# Fitting a helical minibinder to a phage DUF4183 domain

The site on this DUF4183 domain-containing protein, from an uncultured Caudovirales phage, poses a problem of mixed chemistry. Aromatic side chains that favor nonpolar cover lie among glycine-rich loops, which offer little besides backbone to hold. A binder must accommodate both.

All structures here are computed, so every effect on binding is a prediction rather than a measurement.

Target sequence: MAVFLSPFGGAGWQFFNNDGTVLWGGKIYTYAAGTNTPQATYTTSAGSIAHTNPIILNSAGRVSTGEIWLLSTSAYKFVLNTSADVLIATYDNVWGIGAAGGSEAITPIIYNATGTGSQTTFGLGSTPTNENLTNIYINGVYQQKNTYLLSGANLVFSTAPPVTSLIEVSFT

Starting binder, 70 residues: DMYKEMMEQSIEQIKAIIEQLKKLSSLRSKGYLQIFQLMLRDLKILKKQGNYDSPMVKPARRFIRLYLAQ

Backbone model:
Amino acid sequence: MAVFLSPFGGAGWQFFNNDGTVLWGGKIYTYAAGTNTPQATYTTSAGSIAHTNPIILNSAGRVSTGEIWLLSTSAYKFVLNTSADVLIATYDNVWGIGAAGGSEAITPIIYNATGTGSQTTFGLGSTPTNENLTNIYINGVYQQKNTYLLSGANLVFSTAPPVTSLIEVSFT
Amino acid sequence: DMYKEMMEQSIEQIKAIIEQLKKLSSLRSKGYLQIFQLMLRDLKILKKQGNYDSPMVKPARRFIRLYLAQ
């Protein structure tokens, strides 16, 4: 049985009440994602010893074994309550890190503009997260990355695109 | 201060991850988004308190590293 480390509460994360005090005795209920069907979590990467359900947080507001391991093929719903079972938050659709289907195709944003012959700065409407995944074409001609800068959400060309030219930017 | 740099690096990495996740629409990406938002909130609270050597920093850095490697 393959298990993967939980991003929620795994790796020794410390939990707090809404008022910022340590969540001593807090409860983490674990369910199959989108349901109220209990679903087991595990204390180590061996996947052999299940946590109690709910998992009870220690006096430091942490999982006492330090880790929560999730079944590799299943998504989880976590319900975080106070020691008195007052709801704090629900975290649904949580997968273990590296579980099957962990990578997801990113759909690029397509930005279009027309060159003016003088304008060098164009607002993309959002900030590209990776310049190396940004591709820019002027009249269908790929622009080498040293011909422009990305500054926040602004695309700044070294040389203004020609008047009437068609600018297309694919970015993430 | 090494602990301060580690926390600040983690905060900036989490901010970048959150912005990338906001561009995705799957249930899985929404699941990660809410967790990284929680981590960011908690680390910002610790930073405001000046608590740079908090036991939260190592777990956050481990989670970031594993997430980026997948």
């Amino acid at each position: 049985m393959a298990v993967f480390l939980s991003p929620f509460g795994g790796a020794g994360w410390q939990f707090f009440n809404n008022d910022g005090t340590v969540l001593w005795g807090g409860k983490i209920y674990t369910y199959a994602a989108g349901t109220n069907t209990p679903q087991a979590t595990y204390t180590t990467s061996a996947g052999s010893i299940a946590h109690t359900n709910p998992i009870i947080l220690n006096s430091a507001g942490r999982v006492s074994t330090g880790e929560i391991w999730l079944l590799s093929t299943s998504a989880y719903k976590f319900v975080l309550n106070t020691s008195a079972d007052v709801l704090i938050a629900t975290y649904d659709n949580v997968w273990g890190i590296g579980a099957a289907g962990g990578s997801e195709a990113i759909t690029p944003i397509i930005y279009n503009a027309t060159g003016t012959g003088s304008q060098t700065t164009f607002g993309l409407g959002s900030t590209p997260t990776n310049e190396n995944l940004t591709n820019i074409y002027i009249n269908g001609v790929y622009q080498q990355k040293n011909t422009y800068l990305l500054s926040g959400a602004n695309l700044v060309f070294s040389t203004a695109p020609p008047v009437t030219s068609l600018i297309e930017v694919s970015f993430t | 201060d090494m602990y301060k740099e580690m926390m600040e690096q983690s905060i900036e990495q989490i901010k970048a991850i959150i912005e990338q996740l906001k561009k995705l629409s799957s249930l899985r990406s929404k699941g990660y988004l809410q967790i990284f938002q929680l981590m960011l909130r908690d680390l910002k609270i610790l930073k405001k308190q000046g608590n740079y050597d908090s036991p939260m920093v190592k777990p956050a850095r481990r989670f970031i590293r594993l997430y980026l490697a997948q």

The starting binder meets the target mainly through its second and third helices. Each round mutates the incumbent, the best binder so far, and is judged against it.

## Round 1: Gln49Arg

The Gln49Arg variant is expected to bind on par with the incumbent. In helix 2, glutamine has no lasting partner, whereas the longer arginine hydrogen-bonds to the backbone of target Gly20. Binder Ala60 meanwhile loses target Trp13. The new bond brings no evident net gain, and the mutation is set aside.

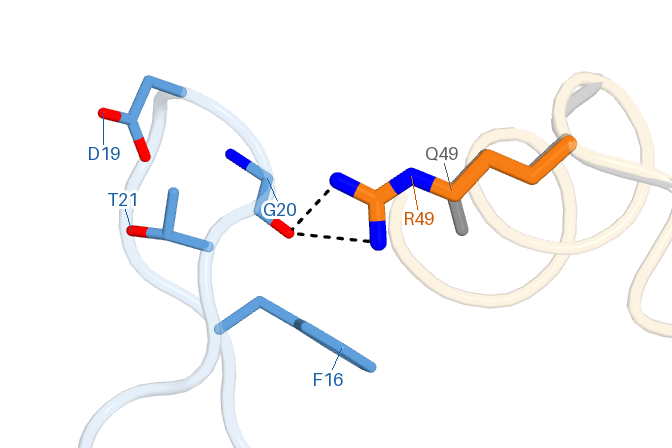
Gln49Arg near target Phe16 and Gly20, with the old binder overlaid on the new pose, the old side chain gray, the new one orange and target residues blue. Only one of the repeated predictions is pictured each time, with dashes for its possible hydrogen bonds; a bond that most other predictions lack is treated as absent in the text.

## Round 2: Gly31Asn, Asp42Ile, Arg62Ile

The predicted verdict on Gly31Asn, Asp42Ile and Arg62Ile is greatly reduced binding. Beforehand, binder Gly31 skims target Asp92 and Asn93, Asp42 rests against target Phe16, and binder Arg62 contacts target Leu5 and forms a salt bridge with Glu67. The variant cannot be placed reliably, so its contacts are unknown. Isoleucine cannot keep that salt bridge, but no single mutation can be blamed.

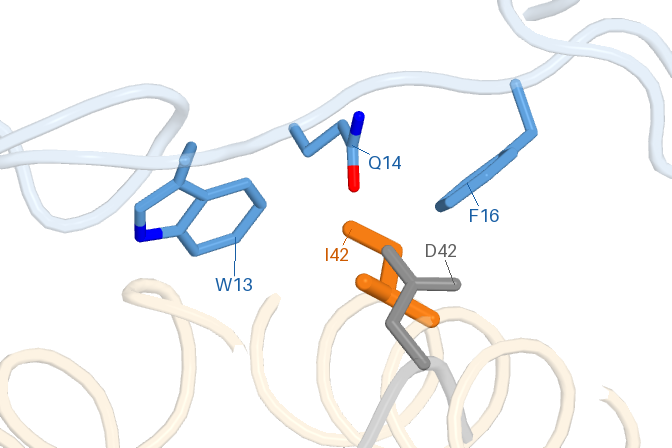
Asp42Ile with target Trp13, Gln14 and Phe16.

## Round 3: Pro59Ala

As modelled, Pro59Ala leaves the binder no more or less sticky. In helix 3, proline lies against target Ala11 and Gly12, while alanine keeps only Ala11. The ring appears dispensable, and the incumbent stands.

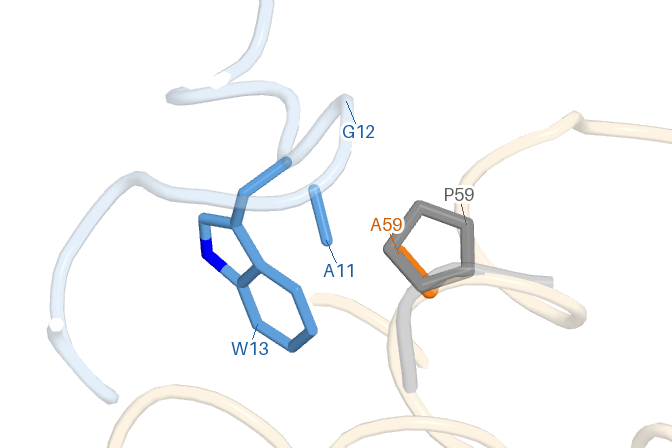
Pro59Ala, old binder overlaid on the new pose, with target Ala11, Gly12 and Trp13.

## Round 4: Ser26Lys

Logged Ser26Lys. Predicted affinity: worsened. Serine, in the loop before helix 2, hydrogen-bonds to target Glu104; lysine lies against that glutamate without forming a salt bridge. Binder Ile35 also loses target Tyr91, though Arg41 gains a bond to target Asn18. A short, well-placed hydroxyl seems more useful here than a flexible opposite charge.

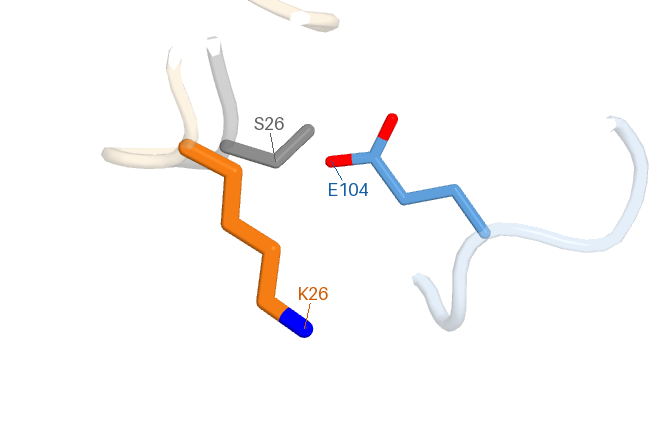
Ser26Lys beside target Glu104.

## Round 5: Arg28Phe

The Arg28Phe variant is predicted to bind more weakly than the incumbent. Near the start of helix 2, arginine lies against target Trp95 and Gly102 and hydrogen-bonds to the backbone of Ala99 and Gly101. Phenylalanine preserves the packing but cannot donate those bonds, and contacts gained elsewhere apparently fail to compensate.

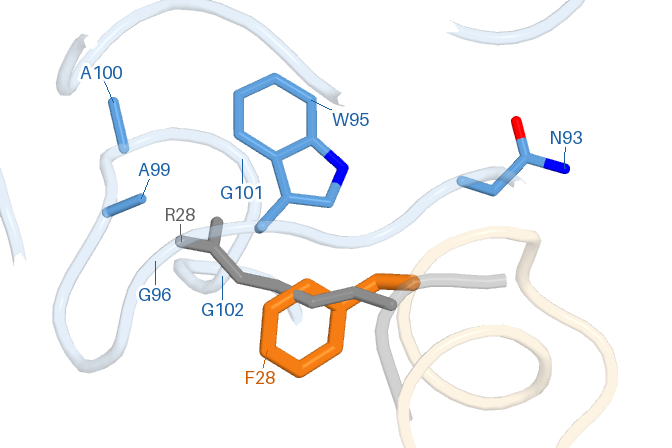
Arg28Phe with target Trp95 and the Ala99 to Gly102 stretch.

## Round 6: Arg28Glu

The computed verdict on Arg28Glu is reduced binding. Glutamate retains only target Trp95, and its carboxylate cannot donate hydrogen bonds to backbone carbonyls. Both replacements at this position remove arginine's donors, suggesting that this target loop needs them. The starting binder remains the incumbent.

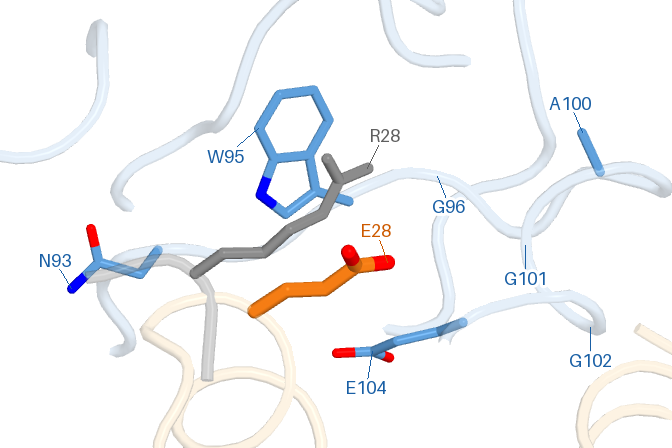
Arg28Glu with target Trp95, Gly101 and Gly102.

## Round 7: Pro59Gln

Pro59Gln is predicted to leave the binder about as sticky as before. Glutamine keeps proline's contacts with target Ala11 and Gly12 and extends to Trp13, while binder Arg41 bonds to target Asn18. Extra reach does not evidently help, and the mutation is dropped.

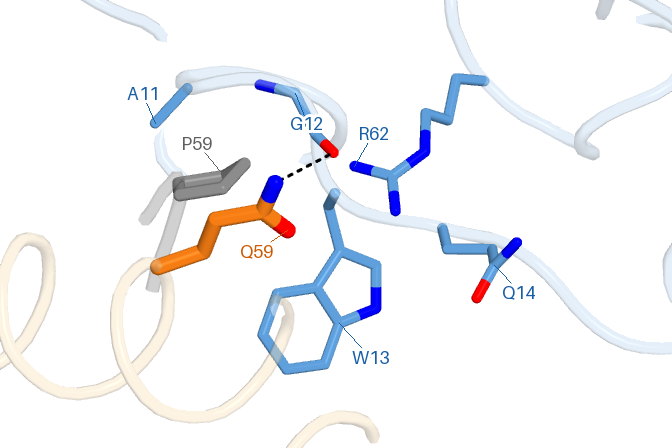
Pro59Gln with target Ala11, Gly12 and Trp13.

## Round 8: Leu24Lys, Leu27Pro, Pro59Arg

Logged Leu24Lys, Leu27Pro and Pro59Arg. Predicted affinity: maintained. Binder Lys24 gives up leucine's contacts with target Glu104 and Ile106, while Pro27 still meets target Asn93. Binder Arg59 keeps target Gly12, bonds to the backbone of Ser6 and Gly9, and forms a salt bridge with Glu67. Gains and losses may cancel, but they cannot be separated here. None of these mutations is kept.

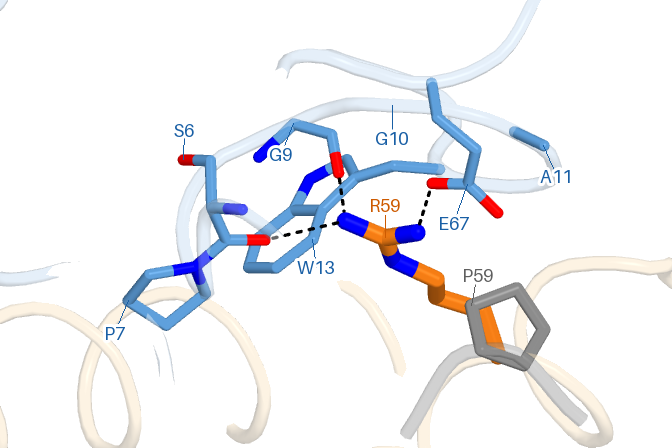
Pro59Arg with target Ser6, Gly9 and Glu67.

## Round 9: Gly31Ala

The Gly31Ala variant is predicted to bind more strongly than the incumbent. Glycine only grazes target Asp92 and Asn93, whereas alanine's methyl settles against Val94. It probably fills a small nonpolar gap, and alanine also favors helix formation. Nearby, binder Arg28 gains a bond to the backbone of target Gly96, and binder Gln34 switches its bond from the backbone of target Asp92 to that of Thr90. This variant becomes the incumbent.

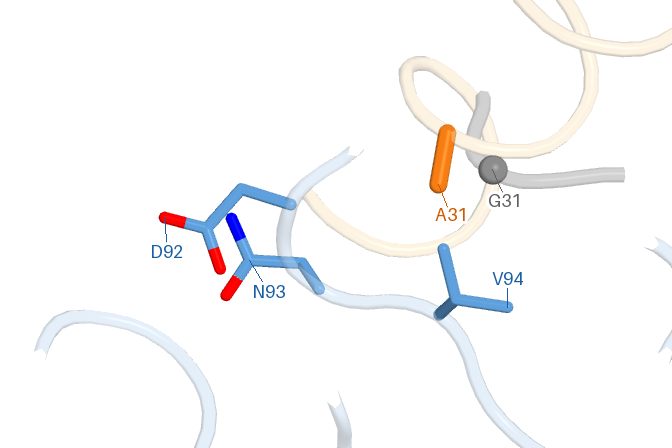
Gly31Ala with target Asp92, Asn93 and Val94.

## Round 10: Phe63Ile

The predicted verdict on Phe63Ile is improved binding. In helix 3, phenylalanine spans target Ser6, Pro7, Ala11, Trp13 and Ile97; isoleucine keeps Pro7, Ala11 and Trp13. Binder Arg62 gains contact with target Leu5 and Ala11, although Arg28 and Arg41 each lose a hydrogen bond. The smaller side chain may let the helix seat better, but the contacts alone do not explain the gain. Ile63 joins Ala31 in the incumbent.

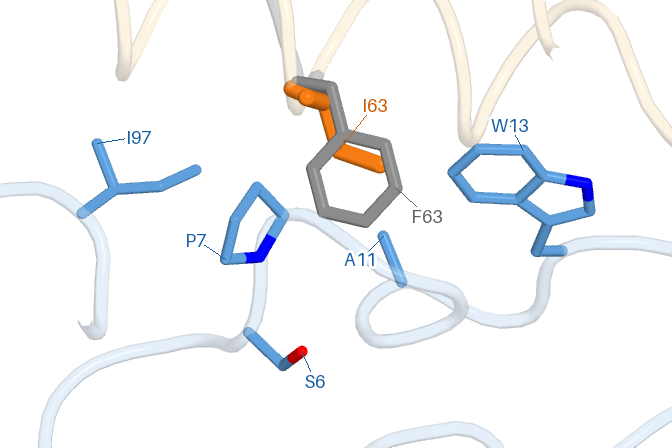
Phe63Ile, old binder overlaid on the new pose, with target Pro7, Ala11, Trp13 and Ile97.

## Round 11: Lys44Glu, Gln49Arg, Pro59His

Together, Lys44Glu, Gln49Arg and Pro59His render the binder stickier in the model. Neither residue at binder position 44 engages the target consistently, and Arg49 again bonds to the backbone of target Gly20. Binder His59 keeps target Gly12 and Trp13, trades Ala11 for Gly10, and bonds to the backbone of Gly9. Binder Leu38 adds target Phe8 and Phe15.

A flat, polar ring plausibly suits a glycine-rich loop, and Gln49Arg alone was predicted to be neutral earlier. Still, neither His59 nor Glu44 is tested separately, so the credit belongs to the set, which is carried forward whole.

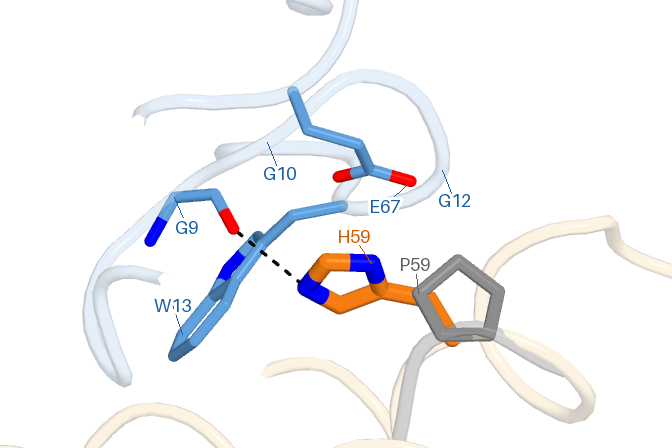
Pro59His, old binder overlaid on the new pose, with target Gly9, Gly10, Gly12 and Trp13.

## Round 12: Ala16Glu, Ile35Gln, Arg41Gln

Logged Ala16Glu, Ile35Gln and Arg41Gln. Predicted affinity: much worsened. In helix 1, Ala16 brushes target Thr129, while its replacement meets target Lys145. Binder Gln35 keeps target Pro7 and Phe8 but loses Trp13 and Val94. Binder Gln41 forfeits arginine's bonds to target Asn18 and the Phe16 backbone, and the binder sits differently overall. A polar amide in a nonpolar patch is a plausible cause, though not an isolated one.

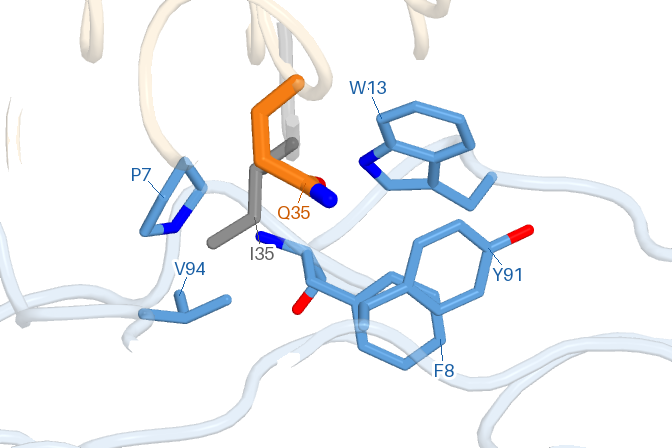
Ile35Gln with target Pro7, Phe8, Trp13 and Val94.

## Round 13: Gln20Met, Ile35Leu, Met39Ile

The Gln20Met, Ile35Leu and Met39Ile variant is expected to bind far more weakly than the incumbent. Binder Met20 retains target Ile106 and adds Thr129. Binder Leu35 exchanges target Trp13 for Tyr91, while Ile39 still touches Trp13, as methionine did. Binder Asp42 loses its hydrogen bond to that tryptophan, and Leu38 loses target Phe15. All the replacements are nonpolar, so poorer shape around target Trp13 is a reasonable suspect, with individual blame unresolved.

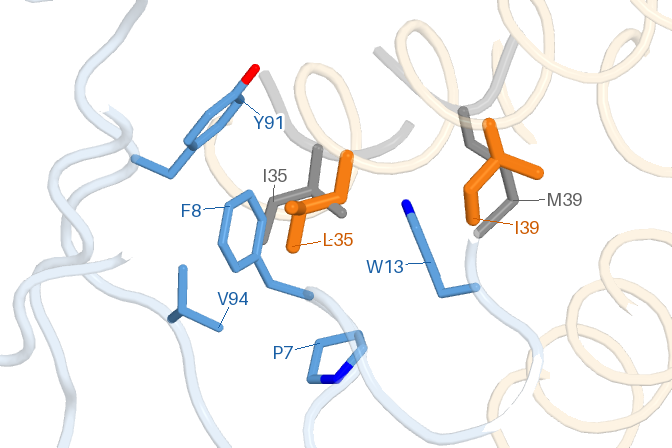
Ile35Leu and Met39Ile with target Phe8, Trp13 and Tyr91.

## Round 14: Arg41Gln

The computed verdict on Arg41Gln alone is essentially unchanged binding. Arginine's hydrogen bonds to target Asn18 and the Phe16 backbone disappear without replacement, so they seem to contribute little. This points the loss in round 12 toward Ala16Glu, Ile35Gln or the combination. The incumbent keeps Arg41.

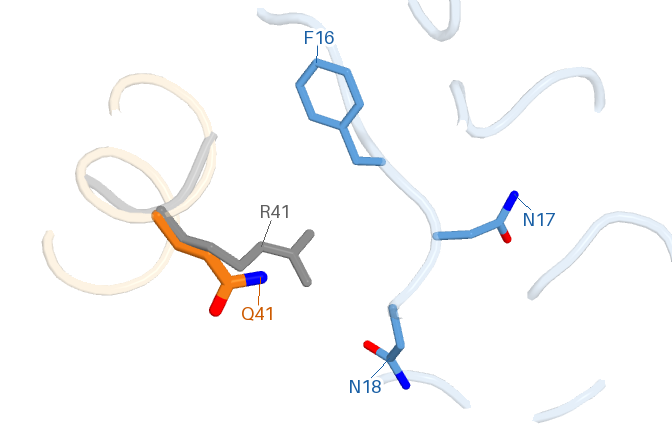
Arg41Gln with target Phe16, Asn17 and Asn18.

## Round 15: Leu46Gly

Leu46Gly is predicted to make the binder far less sticky. Leucine in helix 2 covers target Phe16, which glycine no longer reaches. Binder Leu38 also loses target Phe8 and Phe15, and Arg41 loses its bond to the target Phe16 backbone. Glycine probably both removes nonpolar cover and loosens the helix, so Leu46 stays.

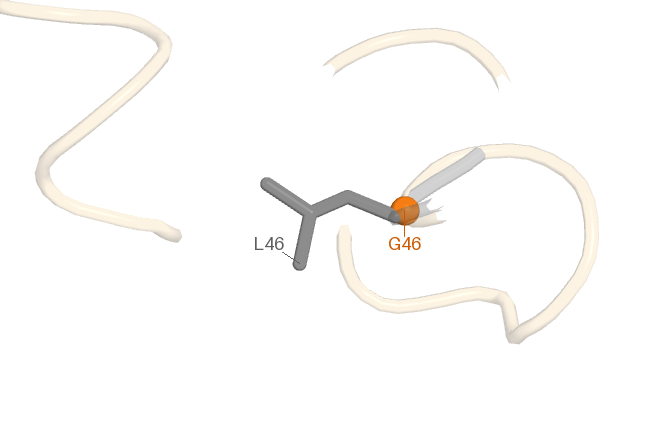
Leu46Gly, old binder overlaid on the new pose, with no target residue near enough to draw.

## Round 16: Arg49Met

Logged Arg49Met. Predicted affinity: maintained. Methionine gives up the bond to the backbone of target Gly20 and only grazes Phe16. As in round 1, that bond seems to matter little, and the incumbent is retained.

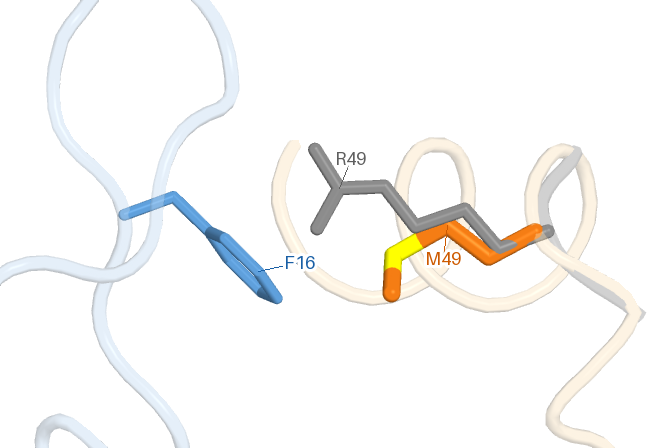
Arg49Met, old binder overlaid on the new pose, beside target Phe16.

## What the target asks of a binder

The best design is the round 11 variant, carrying Gly31Ala, Lys44Glu, Gln49Arg, Pro59His and Phe63Ile. It is predicted to bind far better than the starting binder, with a confidently modelled interface.

Final binder: DMYKEMMEQSIEQIKAIIEQLKKLSSLRSKAYLQIFQLMLRDLEILKKRGNYDSPMVKHARRIIRLYLAQ

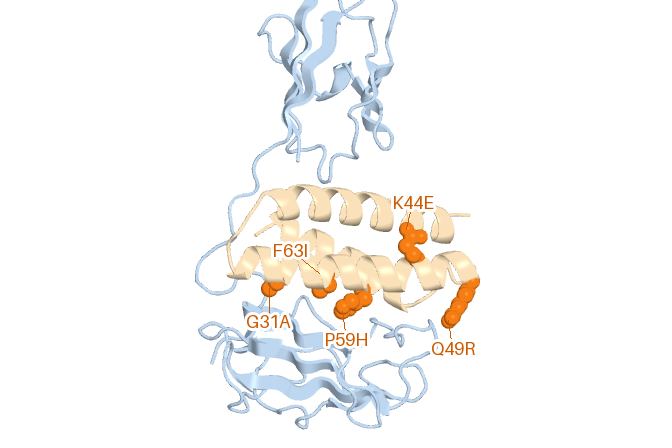
The final complex, with the target pale blue, the binder pale orange and side chains that differ from the start as orange spheres.

The predictions favor a closely fitted nonpolar face on helix 2: small Ala31 against target Val94, binder Ile35, Leu38 and Met39 around target Trp13 and neighboring aromatics, and binder Leu46 over target Phe16. On helix 3, they prefer isoleucine to phenylalanine at position 63, beside target Pro7.

Among polar contacts, they favor a hydrogen-bond donor such as Arg28 facing the target backbone near Ala99, and the short hydroxyl of Ser26 at target Glu104. Binder Asp42, bonded to target Trp13, and binder Arg62, paired with target Glu67, persist but are never tested alone. Binder positions 41, 49 and 59 appear tolerant, with histidine at 59 belonging to the best combination.

The predictions argue against glycine at binder position 46, lysine at 26, and phenylalanine or glutamate at 28. They also suggest caution in reshaping positions 35 and 39, although that evidence comes only from combined mutations.